# Side-chain swaps in a minibinder against a Jiangella VOC domain protein

The surface covered by the binder was a bed of β-strands, rich in aromatic and aliphatic side chains and bordered by loops with exposed backbone groups and a few charges. It belonged to the target, a VOC domain-containing protein from Jiangella.

Target sequence: MPGSPAKLNASMLPSPPRIGRAVGFRHGPTQAPGTDRRRTPPAQPPGHRPGRGVRSAWGVMVMLTDYPVYATIATGDLERARAFYEGTLGFSPEMEDAAGGIMYRSGATRFLLYPSEFAGGPPQTVATWVVDDADAAVDELTGKGVTFEQYDLPGLKTDERGIAELGPFRGAWFKDPDGNILNVGTGPAS

Starting binder sequence: SDNDEEASELLAIAIELLKEGNVEDYKKIYKEFVKYVDKGYSEYAFMFTKQLQNEIIGHFVYKGEQ

Co-folded model of the target and the binder:
Amino acid sequence: MPGSPAKLNASMLPSPPRIGRAVGFRHGPTQAPGTDRRRTPPAQPPGHRPGRGVRSAWGVMVMLTDYPVYATIATGDLERARAFYEGTLGFSPEMEDAAGGIMYRSGATRFLLYPSEFAGGPPQTVATWVVDDADAAVDELTGKGVTFEQYDLPGLKTDERGIAELGPFRGAWFKDPDGNILNVGTGPAS
Amino acid sequence: SDNDEEASELLAIAIELLKEGNVEDYKKIYKEFVKYVDKGYSEYAFMFTKQLQNEIIGHFVYKGEQ
Repeated sequence: MPGSPAKLNASMLPSPPRIGRAVGFRHGPTQAPGTDRRRTPPAQPPGHRPGRGVRSAWGVMVMLTDYPVYATIATGDLERARAFYEGTLGFSPEMEDAAGGIMYRSGATRFLLYPSEFAGGPPQTVATWVVDDADAAVDELTGKGVTFEQYDLPGLKTDERGIAELGPFRGAWFKDPDGNILNVGTGPAS
Repeated sequence: SDNDEEASELLAIAIELLKEGNVEDYKKIYKEFVKYVDKGYSEYAFMFTKQLQNEIIGHFVYKGEQ
């Protein structure tokens, strides 16, 4: 596989502050402290499961900042996108589905690259936060002023709060100020 | 897993039916897809669900309005 030389920025990057201040994207493929590339099962950090053993008796306090986000990236040209993500960026396919979707591992998370005629247009969901309690997340975000999309489509029908179900999935969609579609919902159960 | 493989194949069929505008058969395939995802909601099944939901929104919300 191509070992892309992404060394140009390493010598210019200051050591990021840790704990509580180093919250954003790290500068490209620089050395990442404390991140194990070998992905363990989807982690619920110990002692921080708001919807299980420690219930919020006074209400639900779900912060998306405590949960992983998974990107979903549409492409109109899968071969060209693969050359970029695999050839240029160095990702290796973890799984390829029968519809041409490809899942890539990226640190402790994954992202989906999939062919779609809607690529480059406004309707794509670009990110999903995987939470333990979708109802709690929706209620919290609604209280912060988020307006959830309402769908009544074959296979995707929301309730009045914007929550839909598909098998074990339970979650909702909303838009950022630029119209990107975002999703919050449950992921695999252990 | 076997559930993931079945869900993956059903996903592809469902998307093809959406592209064709064959909503009646899509609904039948969707029900089968959900059965396999419900039994084995793995990391892979999770991503299949996201792919399908993205296409559902595209085909019914945006393609129909364009």

The 66-residue binder laid its third helix across the strands, while its first two helices mainly met the flanking loops. Each mutant was compared with the parent sequence, meaning the best design up to that point. All structures and outcomes here were predicted by computation, and none was tested in an experiment.

## Y to W at position 30

Binder Y30, in helix 2, hydrogen-bonded to the backbone of target G155 and packed against G155 and L166. Against the parent sequence, the predicted result of swapping in tryptophan was a wash. W30 kept the G155 contacts but lost L166, a loss perhaps offset by new packing on target F169 elsewhere. Tyrosine stayed.

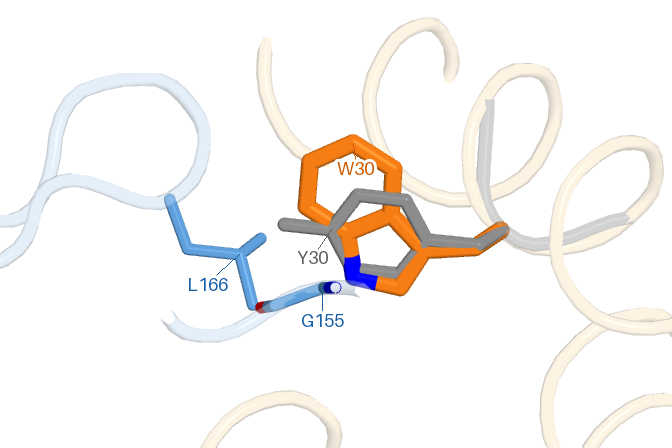
Y to W at position 30 beside target G155 and L166, with the old side chain gray, the new one orange and target residues blue. Throughout, dashed lines are the polar contacts of just the one model drawn; the description keeps to bonds found in a majority of the models.

## V to Q at position 61

Binder V61, in helix 3, rested on target Y151 and L153. With glutamine there, binding was expected to stay level. Q61 kept only Y151, suggesting that the L153 contact was dispensable here. The swap was not adopted.

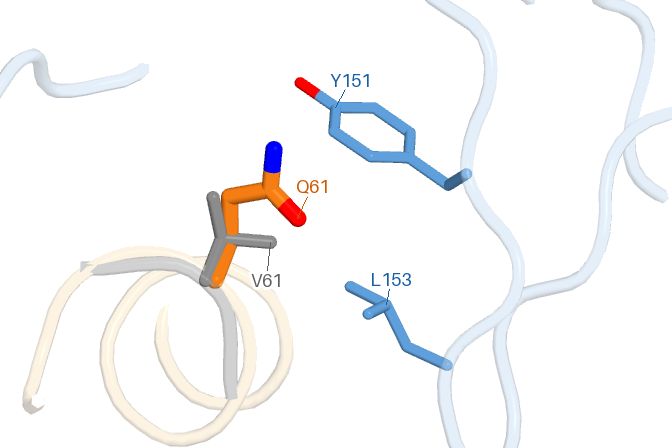
V to Q at position 61, with target Y151 and L153.

## M to F at position 47 and T to V at position 49

In helix 3, binder M47 lay on target strand residues Y70, M103, F111 and L112, and binder T49 touched target L166. Together, the swaps were predicted to help binding. F47 packed against target Y70, M103, R110 and L112, while V49 reached target F169 as well as L166. A broad ring and a methyl in place of a hydroxyl plausibly suited these greasy patches, though neither could be credited alone. Both entered the parent sequence.

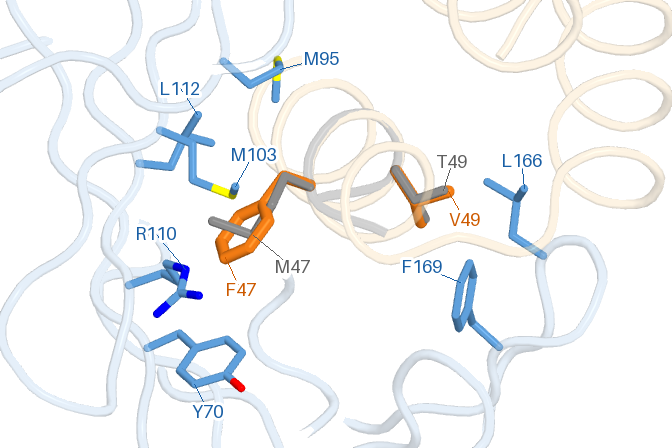
M to F at position 47 and T to V at position 49, with target residues including Y70, M103, L112, L166 and F169.

## Q to E at position 53 and Y to V at position 62

Further along helix 3, binder Q53 touched target L156 and W173, and binder Y62 touched target P122, P123 and I181. The call for this pair was that predicted binding fell sharply. The binder shifted, leaving E53 against target L166 and W173, and V62 against target F118 and P122. A charge among nonpolar groups, the missing ring, or both could have been responsible. Neither swap was kept.

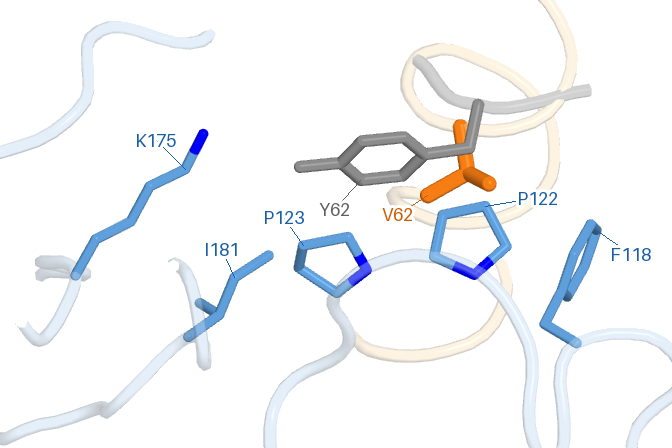
Y to V at position 62, with target F118, P122, P123, K175 and I181.

## E to W at position 55

Binder E55, in helix 3, hydrogen-bonded to target loop residue S116. Of the parent sequence and the tryptophan mutant, the better predicted binder was the parent, by far. W55 leaned on target E117 and F118 without the S116 bond, and binder H59 lost F118. Bulk apparently could not replace a well-placed polar group.

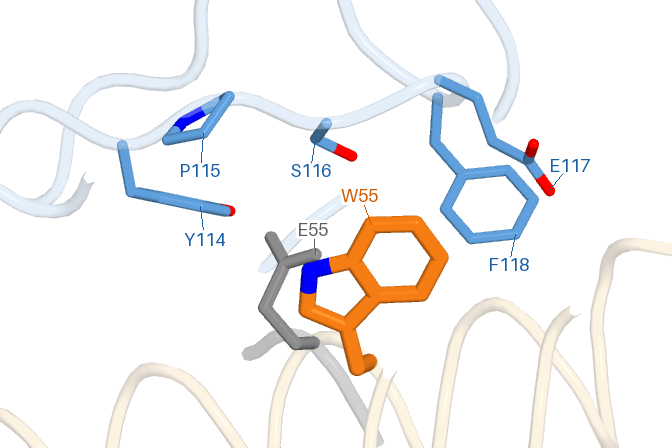
E to W at position 55, with target Y114 through F118.

## I to R at position 57

Binder I57, in helix 3, nestled among target Y151, L156 and W173. The computed outcome for arginine was a loss, and isoleucine stayed. R57 kept Y151 and hydrogen-bonded to target T125 but left the other two, probably a poor trade in a hydrophobic pocket.

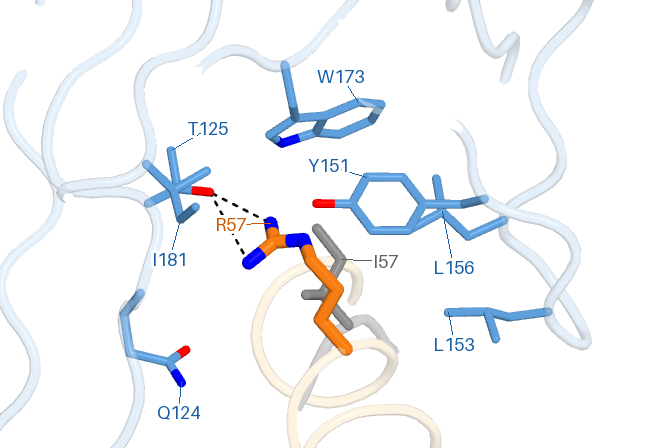
I to R at position 57, with target residues including T125, Y151, L156 and W173.

## E to M at position 9 and Q to N at position 51

Binder E9, in helix 1, only grazed target A98, whereas binder Q51, in helix 3, packed against target L112 and Y114. With both swaps, binding was expected to decrease greatly, and the pair was dropped. The mutant could not be placed reliably on the target, so its contacts offered no explanation.

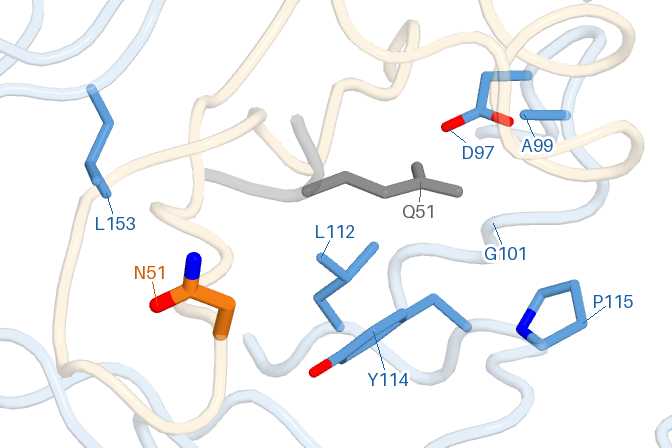
Q to N at position 51, overlaid on the parent's pose, with target residues including L112 and Y114.

## Y to V at position 62

This mutant changed only binder Y62, whose ring spanned target P122, P123 and I181. Valine was predicted to hinder binding and was not kept. It reached only P122, presumably being too short for the rest. The earlier double mutant had fared worse still, suggesting that glutamate at position 53 had added to the cost.

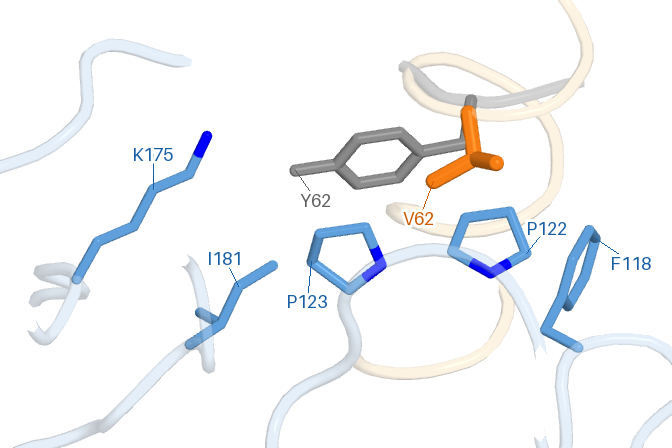
Y to V at position 62 alone, with target F118, P122, P123, K175 and I181.

## E to D at position 16

Binder E16, in helix 1, had no lasting contact with the target. For aspartate, predicted binding was flat. D16 found no partner either, so shortening the acid probably mattered little. The parent sequence stood.

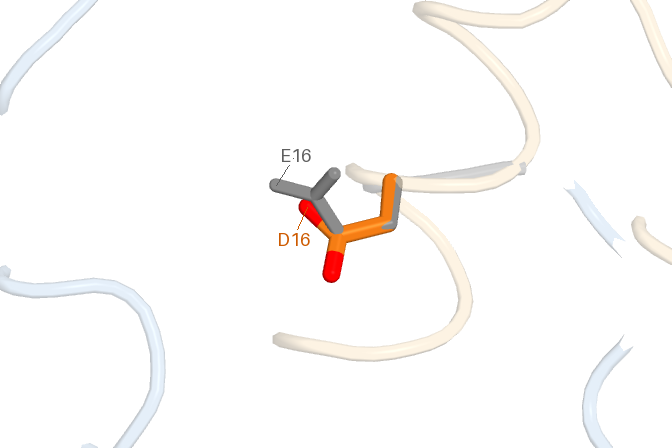
E to D at position 16, with no target residue near enough to draw.

## D to E at position 25

Binder D25, in helix 2, just brushed target L13. Between the parent sequence and the glutamate mutant, neither was predicted to bind better. E25 made no stable contact, consistent with a peripheral position, and aspartate remained.

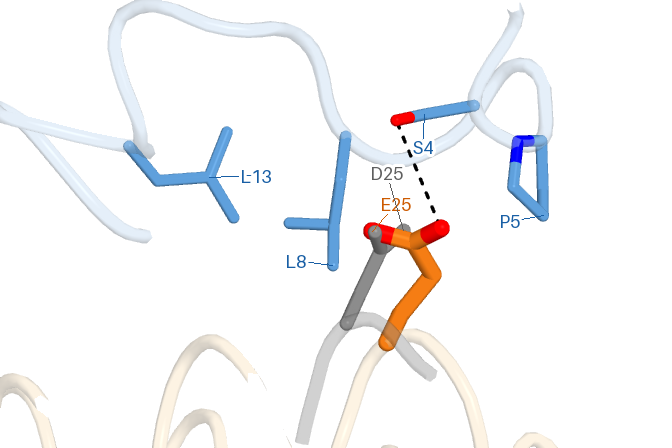
D to E at position 25, with target S4, P5, L8 and L13.

## N to S at position 54

Binder N54, in helix 3, hydrogen-bonded to target T72 and Y114 and packed against the latter. The modelled result for serine was a large loss. S54 still touched Y114 but made neither bond, likely because its short hydroxyl side chain could not bridge partners as the amide had. Asparagine stayed.

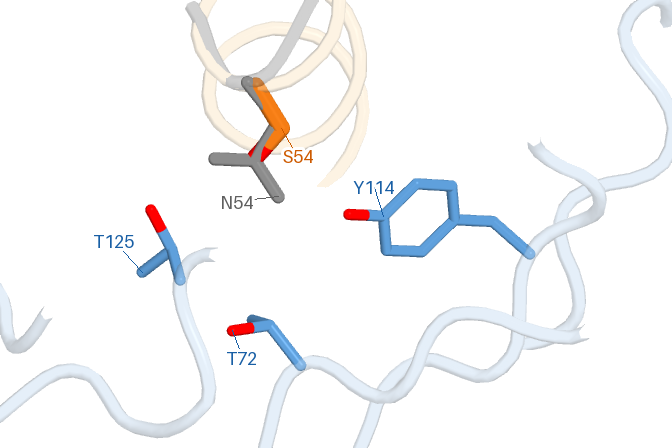
N to S at position 54, with target T72, Y114 and T125.

## Y to S at position 30 and E to Q at position 55

Binder Y30 engaged target G155 and L166, and binder E55 bonded to target S116. With both replaced, binding was expected to drop steeply. S30 scarcely reached G155, and Q55 bonded to the backbone of target P115 instead of S116. Either the lost ring or the redirected bond might have caused the drop, and both swaps were discarded.

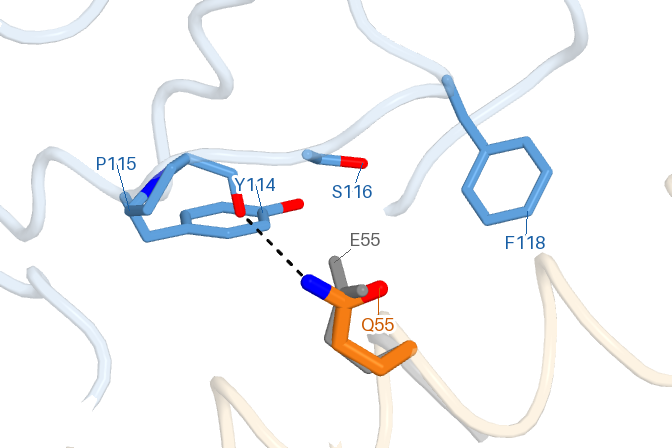
E to Q at position 55, with target Y114, P115, S116 and F118.

## D to K at position 38

Binder D38, in helix 2, made only glancing contact with target G167 and P168. Lysine was predicted to help binding and joined the parent sequence. K38 packed against G167 without forming a salt bridge, binder F46 gained target T128, and binder N54 lost its bond to target T72. Both gained contacts had also appeared in neutral mutants, so they did not clearly explain the improvement.

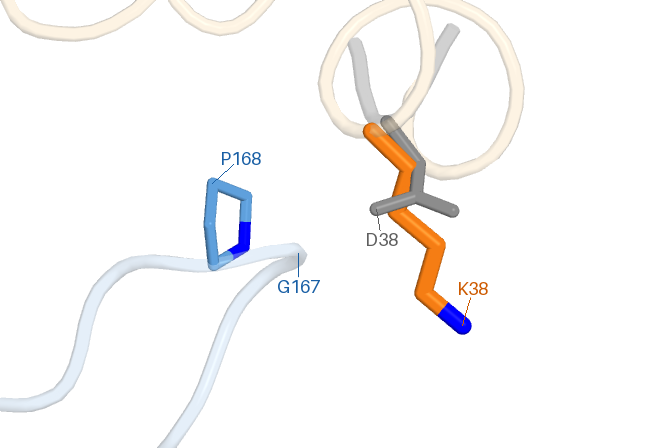
D to K at position 38, with target G167 and P168.

## G to I at position 58

Binder G58, in helix 3, lay just within reach of target F118. With isoleucine, computed binding was far down. I58 touched target Q124, but the binder shifted and helix 1 lost its hold on target A98 and A99. The original pose probably had no room for a branched side chain, and glycine was retained.

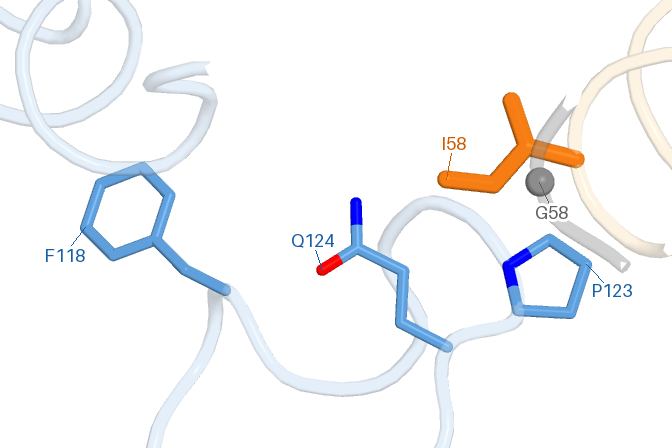
G to I at position 58, with target F118, P123 and Q124.

## E to M at position 16 and K to Y at position 63

Binder E16 had no steady partner, while binder K63, in the loop after helix 3, formed a salt bridge with target E117 and touched F118. The parent sequence was predicted to bind better than this mutant and was retained. M16 stayed out of the interface, and Y63 packed on both target residues and hydrogen-bonded to E117. Losing the charge pair was a plausible cause, though it was not isolated.

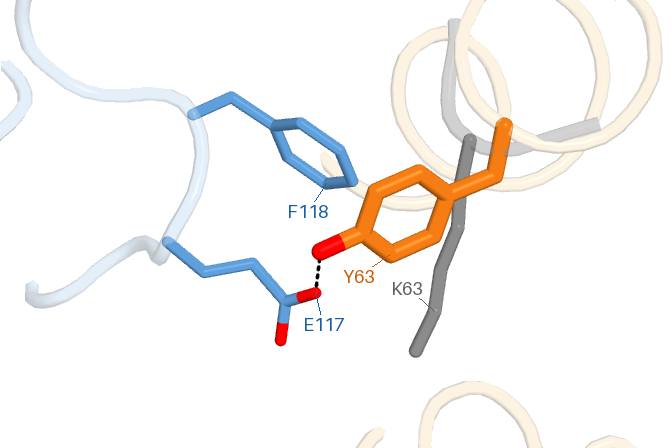
K to Y at position 63, with target E117 and F118.

## K to H at position 19 and Y to V at position 44

Binder K19, in helix 1, skimmed target E117, and binder Y44, early in helix 3, covered target M95 and M103. The predicted outcome was a heavy loss, so neither swap was kept. Neither new residue held a target contact, and the binder moved, detaching helix 1 from target A98 and A99. Removing the ring from the two methionines seemed the likelier cause, but the histidine could have contributed.

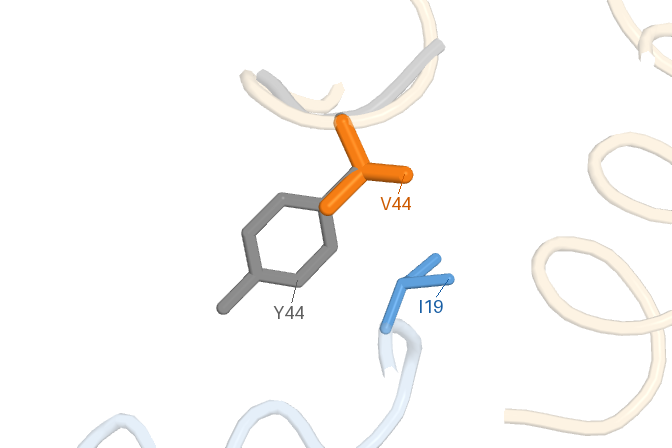
Y to V at position 44, with the parent overlaid on the mutant's pose near target I19.

## Y to V at position 26

Binder Y26, in helix 2, packed against target P154 and hydrogen-bonded to its backbone. With valine, binding was expected to increase, and the swap was carried forward. V26 itself made no steady contact, but binder L11 regained target D97, binder N54 regained its bond to target T72, and binder E55 packed against target S116. The smaller residue may have let the rest of the interface settle.

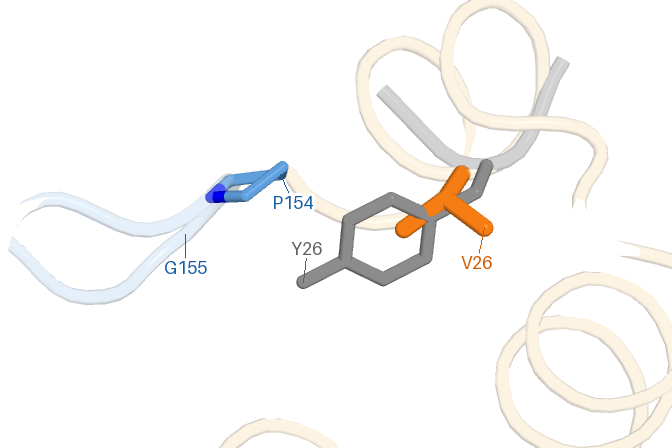
Y to V at position 26, with target P154 and G155.

## The resulting design and what the target wanted

The best design combined M to F at position 47, T to V at position 49, D to K at position 38 and Y to V at position 26. It was predicted to bind far better than the starting design, with a confidently modelled interface.

Final binder sequence: SDNDEEASELLAIAIELLKEGNVEDVKKIYKEFVKYVKKGYSEYAFFFVKQLQNEIIGHFVYKGEQ

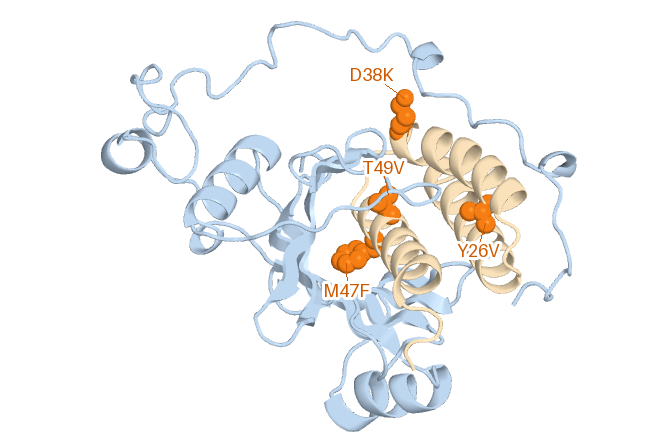
The whole final complex, with the target pale blue, the binder pale orange and the changed side chains as orange spheres.

The predictions favored an interface carried by binder helix 3, with nonpolar side chains on the target's greasy patches: F47 and V49 as a pair, aliphatic I57, and aromatic rings at position 62 and probably 44. Among these, they favored polar groups with the reach to hydrogen-bond, namely the amide of N54 and the acid of E55, and they left position 58 as glycine.

Around that core, the predictions preferred lysine at binder position 38 and possibly 63, valine over tyrosine at 26, and either large aromatic tried at 30. They disfavored charge in the hydrophobic pocket at 57 and probably 53, bulk at 55 or 58, and shorter side chains at 54 or 62.